# Shaping a helical minibinder against a bacterial UPF0303 protein

The surface that the binder covers is a patchwork of helices and loops, where an exposed tryptophan and a phenylalanine lie among charged and polar side chains. It belongs to our target, the bacterial UPF0303 protein SAMN04489732_123140.

Target sequence: MTTATELLEQEGRLTFTRFDNETALALGEHLLAAARARSLPVTISVRRNGQRLFHAALPGTSADNDAWIERKSRVVDRYGHSSFLVGTQFREKGSSFEADSRLDPDLYAAHGGVFPVIVAGVGPIGTVGVSGLPQADDHAFVVEQLASFLAG

Starting binder, 73 residues: MTLEERLRRLRRELVRLIEEMDDAAEQMDGVKHKKGPGARRRRRQLRRLMARLRRRIARTKRQIRRVEQALAD

Folding the sequences together gives this model.
């Protein structure tokens, strides 16, 4: 069980020095290769400042996964934190994002799977995420792939 | 086990249950408008799961309240 404190610490570690279009393509390709190798039924999205820089939909997904990515991404854009961290903060208070956020659930979903693209010295400028697995697994996949991408 | 340790354990369990409820709701969203006996079966499964989760959430919240009261004494 990952705490909100631990989730926040991930965001301090998983940062970029810069994030141009070539970096976004390479990151998307990194996620895609791993998801294909594991036969994961996920849709993958990388965005910066509102521009879609990478999108791929693997078998087993549908337009519903696109809608979930949008709802999760809106949470990241609004709060500046991963959609799993935001959701976990509400759950640690014994509530849920839907119960207490006062935001339209058709537009916002604080479920794990979308992580902020953070540039050191600048802050969050975009999102990287997946939809298709249980929320903790969507989040863990993104974090795992960010860690290996940044290390290599 | 101290009351504080029990409280932490109960709070972690509550977080897990609400997270599972979120996942069940997401799965229900994916099948709520689909037709056929497979979709009907899946909706029934998810309704049963969500009912179980709701009961466990309520029980865990009651246990947390009892421990919090004991700590206030």
């Amino acid at each position: 069980m990952t705490t909100a404190t631990e989730l926040l610490e991930q965001e301090g570690r998983l940062t970029f020095t810069r994030f141009d279009n070539e970096t976004a393509l390479a990151l998307g390709e990194h996620l895609l290769a791993a998801a294909r190798a594991r036969s994961l039924p996920v849709t993958i999205s990388v965005r910066r400042n509102g521009q879609r820089l990478f999108h791929a939909a693997l078998p087993g997904t549908s337009a519903d996964n696109d809608a979930w990515i949008e709802r999760k991404s809106r949470v990241v854009d609004r709060y500046g934190h991963s959609s799993f961290l935001v959701g976990t903060q509400f759950r640690e208070k014994g509530s849920s994002f839907e119960a207490d956020s006062r935001l339209d659930p058709d537009l916002y979903a604080a479920h794990g799977g979308v992580f902020p693209v953070i540039v050191a010295g600048v802050g969050p400028i975009g999102t990287v995420g997946v939809s298709g697995l249980p929320q903790a697994d969507d989040h863990a996949f993104v974090v795992e792939q960010l860690a290996s991408f940044l290390a290599g | 086990m101290t009351l504080e340790e029990r409280l932490r354990r109960l709070r972690r369990e509550l977080v897990r249950l609400i997270e599972e409820m979120d996942d069940a709701a997401e799965q229900m969203d994916g099948v709520k408008h689909k037709k056929g006996p497979g979709a009907r079966r899946r909706r029934r499964q998810l309704r049963r799961l969500m009912a179980r989760l709701r009961r466990r959430i309520a029980r865990t919240k009651r246990q947390i309240r009892r421990v919090e009261q004991a700590l206030a004494d």

The binder lays its first helix across this surface, from the target's M1 and G94, past R91, Q135 and H111, to W68. All structures and outcomes here come from computation, and no experiment confirms them. Each design alters the running best, initially the starting binder, and is compared with it. Replaced residues are always the binder's, and the partners they touch are the target's.

Design 1. E19 rests against F84, R91 and Q135, while G30 just grazes D64. Would E19->L with G30->L compromise the binder's hold? Prediction: Unlikely; the hold probably tightens. L19 keeps R91 and Q135, and L30 reaches D64 and W68, although the binder's D22 lets go of H111 and its hydrogen bond to Q135. Added nonpolar contact may help, but neither leucine can be credited alone. This becomes the running best.

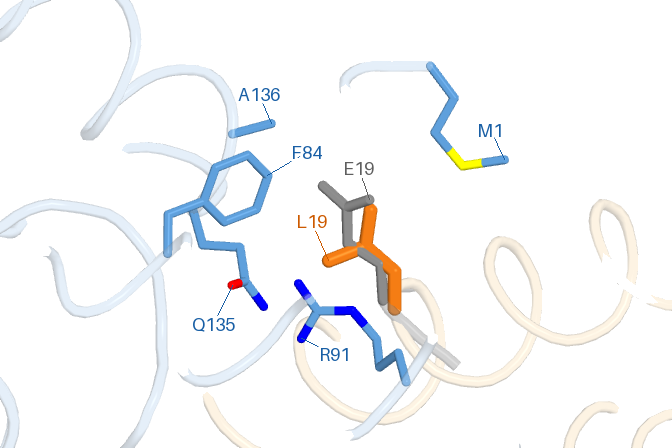
E19->L, old side chain gray and new orange, with target residues including F84, R91 and Q135 in blue. Here and below, any dashes link polar atoms that lie close in one sampled model; a bond that most other predictions lack is treated as absent in the text.

Design 2. L14 touches G94, and V15 sits among M1, R91 and E92. Is binding up, down or flat after L14->T and V15->D? Prediction: Sharply down. D15 forms a salt bridge with R91 but leaves M1 and E92, and T14 finds no lasting partner. The binder's I18 also loses S95. An ion pair apparently cannot make up for turning this nonpolar stretch polar.

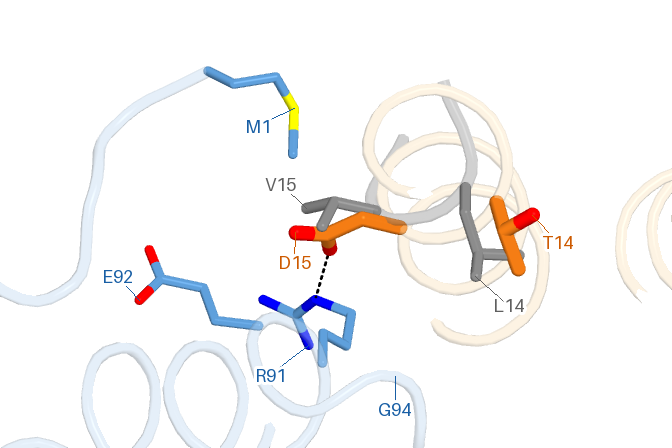
L14->T and V15->D beside target M1, R91, E92 and G94.

Design 3. D29 leans on W68 and hydrogen-bonds to it, and L30 meets D64 and W68. Do D29->L and L30->N hurt or help binding? Prediction: They hurt. L29 still touches W68, but the hydrogen bond passes to N30, and the binder's K34 pairs with D64. Perhaps the tryptophan is better served with its polar partner at position 29.

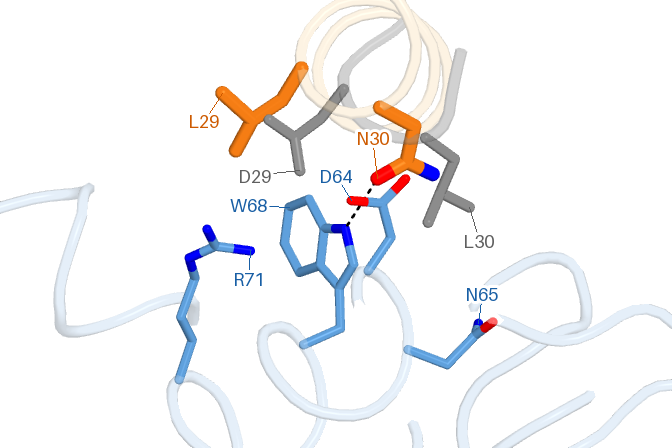
D29->L and L30->N near target D64, N65, W68 and R71.

Design 4. E26 lies against W68 and hydrogen-bonds to H111, close to the similarly charged D138. K61, on the second helix, brushes G94. Which way does affinity move with E26->Q and K61->R? Prediction: Steeply downward. The binder adopts a different pose, with Q26 on R91 and R61 at P41 and the G132 backbone. The glutamate may help set the helix's position, though two things change at once.

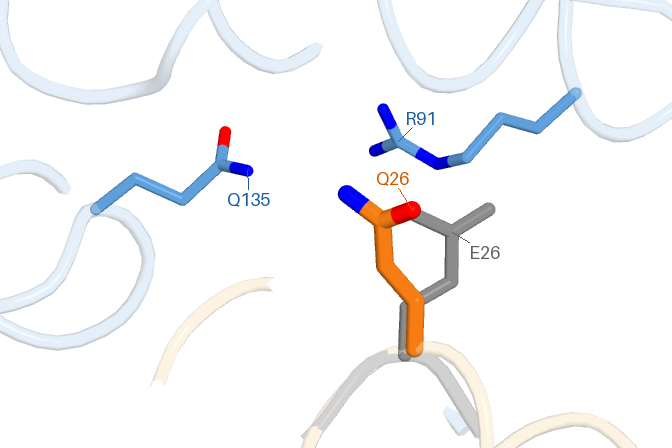
E26->Q with target R91 and Q135, the old binder laid onto the new pose.

Design 5. R16 touches M1, and L30 covers D64 and W68. Would R16->Q and L30->G disrupt binding? Prediction: Yes, severely. Q16 hardly reaches M1, and G30 holds no steady contact. Glycine offers no side chain and tends to loosen helices, but these contacts alone do not explain so large a fall.

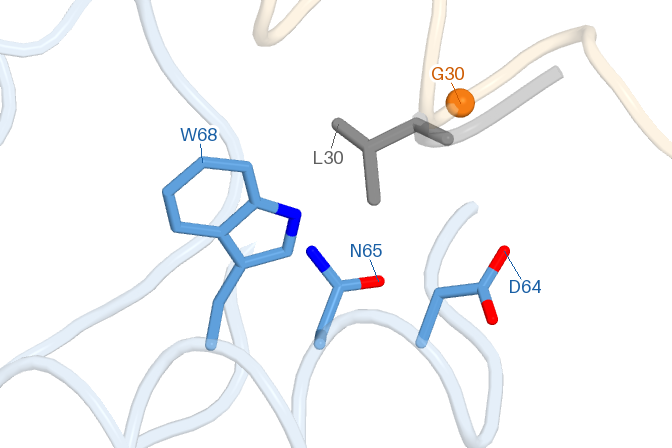
L30->G opposite target D64, N65 and W68.

Design 6. I18 nestles against R91, G94 and S95, while E26 spans W68 and H111. Would I18->Q and E26->D weaken the hold? Prediction: Yes, probably by a great deal. The binder can no longer be placed reliably, so there are no new contacts to read. Aspartate keeps the charge but is one carbon shorter, so lost reach, lost isoleucine packing or both could be responsible.

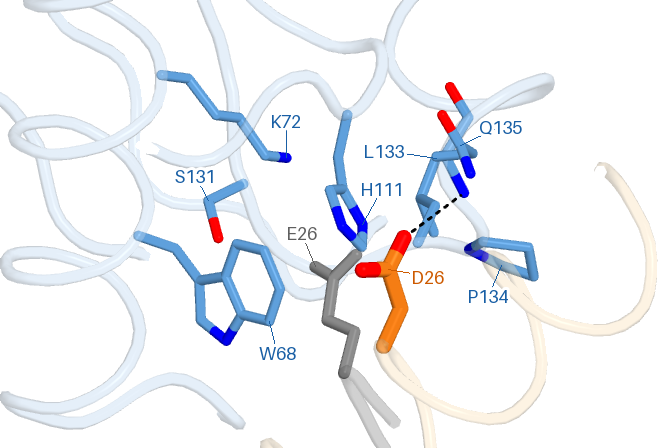
E26->D among target residues including W68, H111 and Q135.

Design 7. E26 and D29 both flank W68, hydrogen-bonding to H111 and W68 respectively. Does binding rise, fall or stay flat after E26->G and D29->R? Prediction: It falls a long way. No dependable arrangement emerges. One replacement deletes a side chain and the other reverses a charge, plausibly removing both hydrogen bonds.

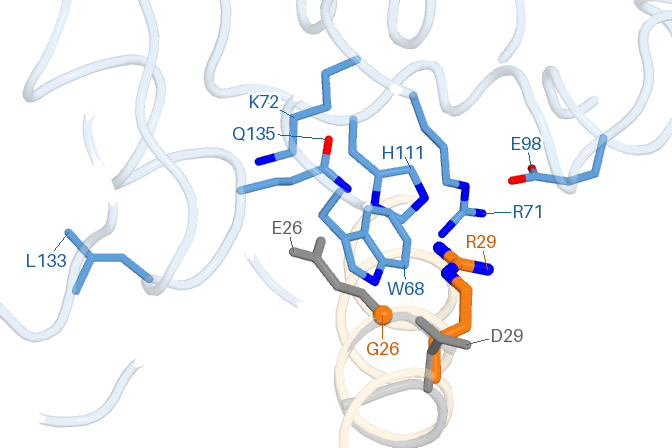
E26->G and D29->R laid onto the earlier pose, near target W68, R71 and H111.

Design 8. D23 only skims Q135, and D29 bonds to W68. Do D23->E and D29->E help or harm binding? Prediction: They harm it greatly. The binder's position becomes uncertain even though both charges survive. This suggests that side-chain length matters at one or both sites, since an extra carbon moves the carboxylate and adds flexibility.

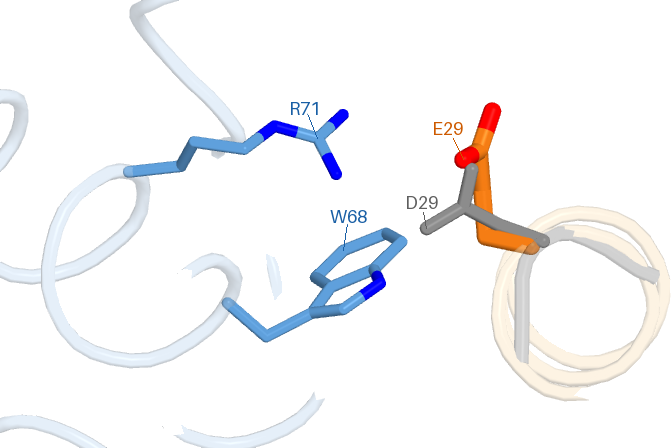
D29->E laid onto the earlier pose, beside target W68 and R71.

Design 9. R12 is at the fringe of M1, and L30 lies on D64 and W68. Where does affinity go with R12->E and L30->S? Prediction: Downward. Neither new residue keeps a steady contact. The binder's L14 also leaves G94, and its D29 loses the hydrogen bond to W68, so the cost may come from loosening at both ends of the interface.

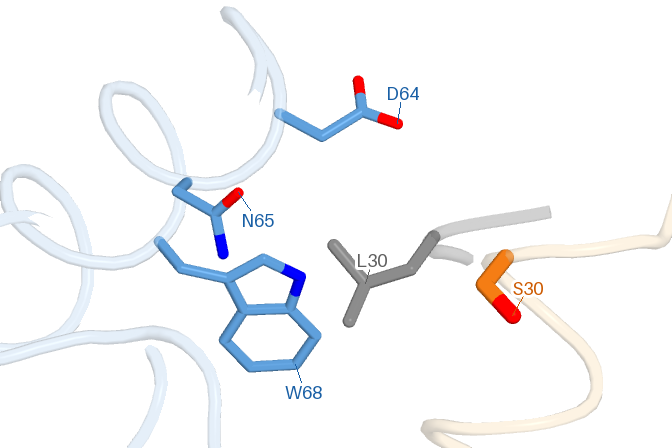
L30->S facing target D64, N65 and W68.

Design 10. D23 lightly touches Q135, and L30 again starts on D64 and W68. Would D23->R and L30->A upset binding? Prediction: Yes, badly. The complex has no trustworthy pose, leaving the cause open. A long, positive arginine may fit poorly beside the target's P134 and Q135, and alanine offers less surface than leucine.

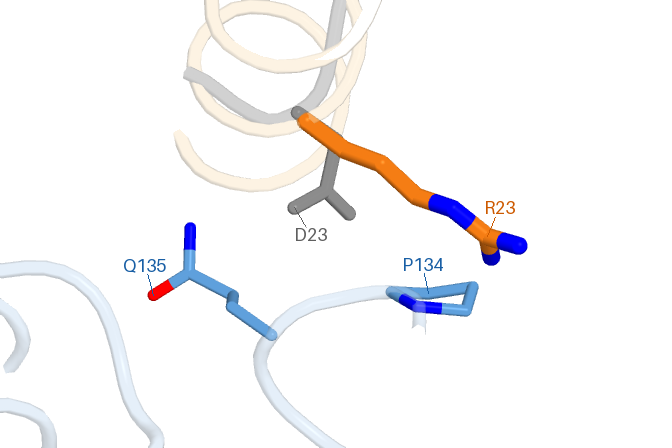
D23->R laid onto the earlier pose, next to target P134 and Q135.

Design 11. D22 forms a salt bridge with R91 but sits near the negative E98, and K61 scarcely meets G94. Would D22->E and K61->R compromise the hold? Prediction: Unlikely; it probably strengthens. E22 keeps the bridge, touches H111 and hydrogen-bonds to Q135, while R61 bonds to the G94 backbone. Longer reach plausibly helps at both sites, though their shares cannot be separated. Both replacements join the running best.

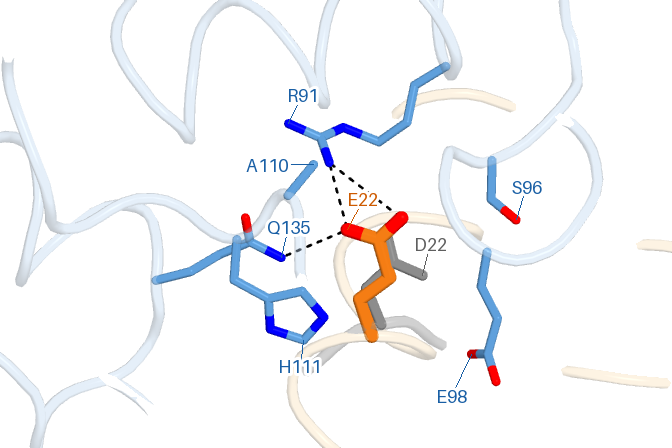
D22->E amid target residues including R91, E98, H111 and Q135.

Design 12. V15 contacts M1, R91 and E92, and E22 links R91, H111 and Q135. Up, down or flat: where is binding after V15->Y and E22->Q? Prediction: About flat. Y15 adds T88 and a bond to the T2 backbone, while the binder's L19 slips off F84. Q22 stays on H111 and hydrogen-bonds to R91, E98 and Q135, which may offset the missing salt bridge. The running best is unchanged.

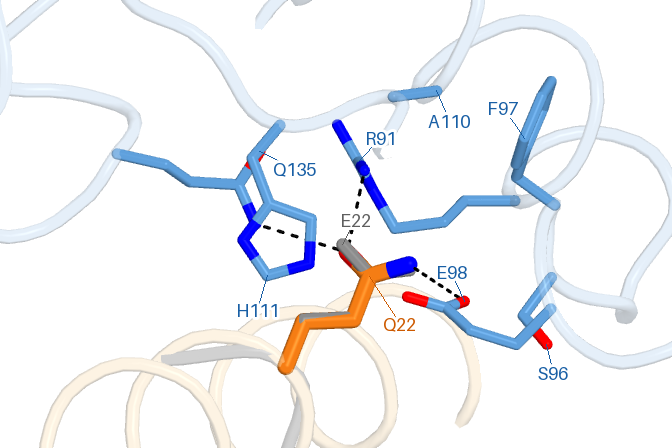
E22->Q with nearby target R91, E98, H111 and Q135.

Design 13. E26 bonds to H111, D29 bonds to W68, and both press on that tryptophan. Are E26->Y and D29->N a help or a hindrance to binding? Prediction: A major hindrance. The binder finds no convincing placement. A bulky ring probably cannot reproduce the glutamate's fit, and losing the charge at position 29 may contribute.

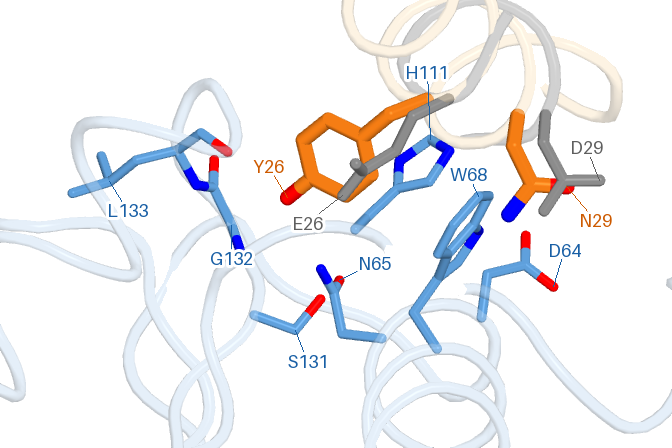
E26->Y and D29->N laid onto the earlier pose, around target D64, W68 and H111.

Design 14. E22 sits between R91, H111 and Q135, with L30 farther along on D64 and W68. In which direction do E22->W and L30->F move affinity? Prediction: Far downward. The pose is too uncertain to assign contacts. Tryptophan seems ill suited to a polar junction that accepts glutamate or glutamine, although the phenylalanine could also interfere.

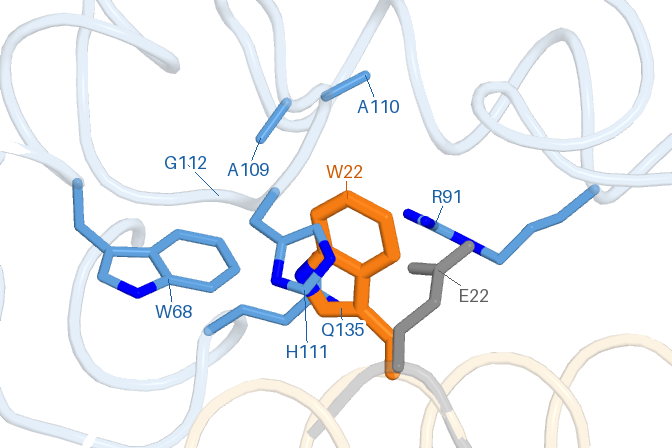
E22->W laid onto the earlier pose, among target W68, R91, H111 and Q135.

Design 15. V15 meets M1, R91 and E92, and L30 meets D64 and W68. Would V15->A and L30->G disrupt binding? Prediction: No, it looks largely undisturbed. A15 retains only R91, G30 just grazes D64, and the binder's E22 loses H111. Recall that the same glycine accompanies a steep fall in design 5. Perhaps E22 and R61 now make the leucine dispensable, but the accompanying replacement differs too. Neither change is kept.

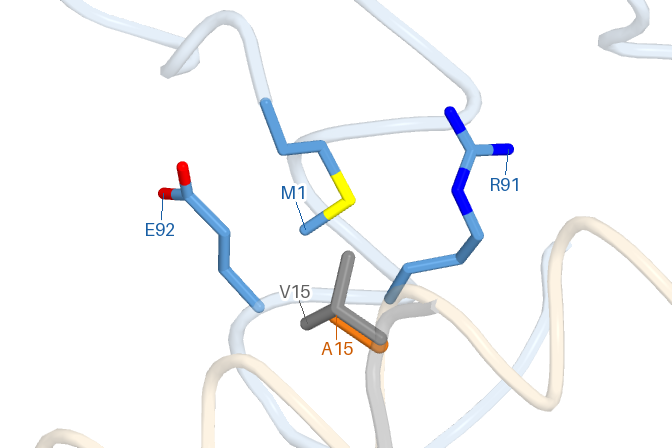
V15->A beside target M1, R91 and E92.

Design 16. R16 rests on M1, and L19 on F84, R91 and Q135. Would R16->L and L19->T loosen the hold? Prediction: Unlikely; it probably stays much the same. L16 still touches M1, while T19 meets M1 and Q135 and hydrogen-bonds to R91. Its hydroxyl may repay the lost contact with F84. The running best stands.

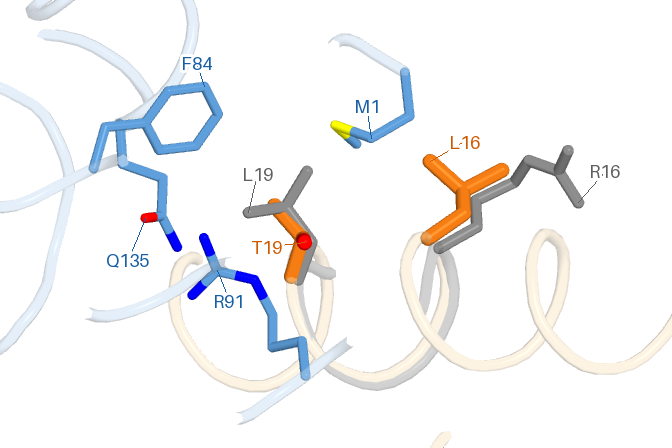
R16->L and L19->T near target M1, F84, R91 and Q135.

Design 17. R16 contacts M1, and E22 makes its salt bridge with R91. Is binding higher, lower or level after R16->E and E22->Q? Prediction: Roughly level. E16 stays on M1 despite the reversed charge, and Q22 again touches H111 and bonds to R91, E98 and Q135. Neither position seems to need a particular charge, and neither replacement is carried forward.

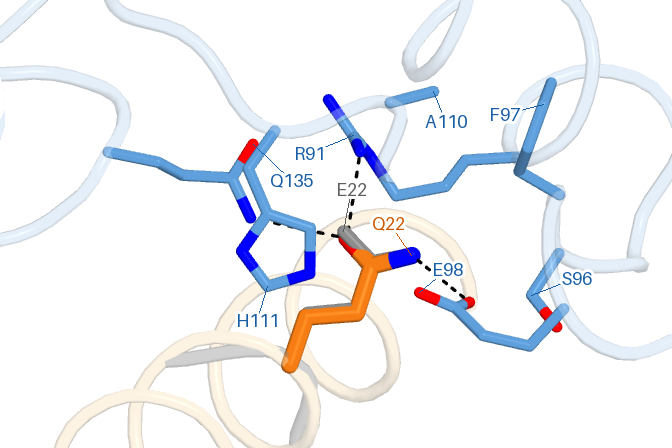
E22->Q facing target residues including R91, E98 and Q135.

Design 18. R16 lies beside M1, and L19 fits against F84, R91 and Q135. Do R16->Y and L19->W hurt or help binding? Prediction: They hurt. Y16 keeps M1, while W19 spreads over M1, F84, Q135 and A136 but loses R91. The binder's E26 gains a salt bridge with K72, suggesting that the large rings nudge the helix into a less favorable fit.

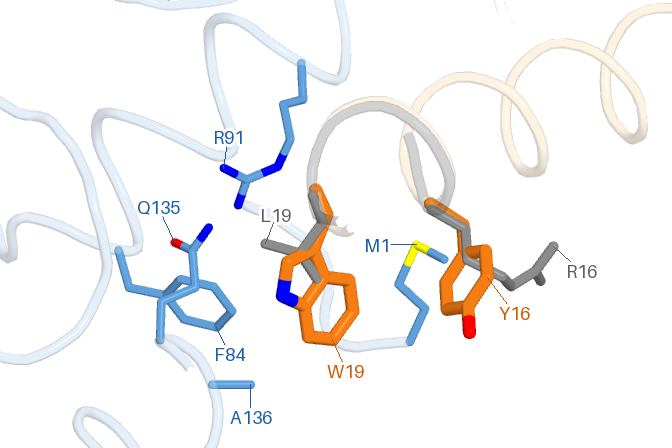
R16->Y and L19->W against target M1, F84, R91, Q135 and A136.

The overall best is design 11, which carries E19->L, D22->E, G30->L and K61->R. Its interface is modelled with confidence, and its predicted binding is far better than the starting binder's.

Final sequence: MTLEERLRRLRRELVRLILEMEDAAEQMDLVKHKKGPGARRRRRQLRRLMARLRRRIARTRRQIRRVEQALAD

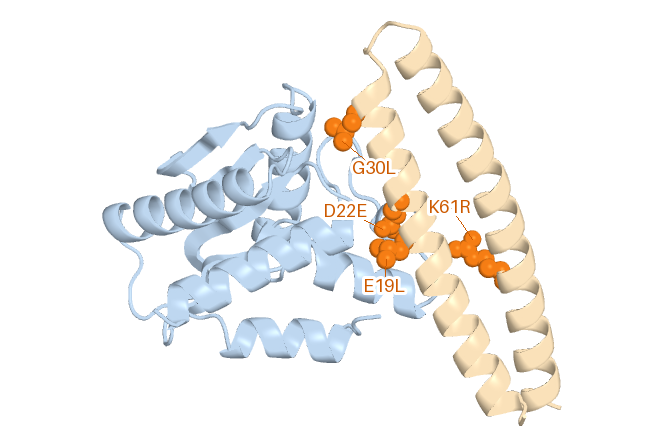
The whole final complex, target pale blue and binder pale orange, with side chains that differ from the start as orange spheres.

So what does this target want? The predictions favor a helix with a nonpolar stretch followed by precisely sized polar groups. The binder's L14, V15, I18 and L19 cover the target around F84, R91 and G94, with R61 bonding to the G94 backbone. Binder position 22 suits glutamate or glutamine, long enough to join R91, H111 and Q135. The binder's D23, E26 and D29 are best retained against Q135, H111 and W68 respectively, since every design altering them fares worse, though always with two replacements at once. Leucine suits position 30 without always being needed, and position 16 accepts varied chemistry.

The predictions discourage tryptophan at binder positions 19 and 22, polar replacements at 14 and 18, and aspartate at 15, again on paired evidence. They also caution against treating aspartate and glutamate as interchangeable, because on this surface reach appears to matter as much as charge.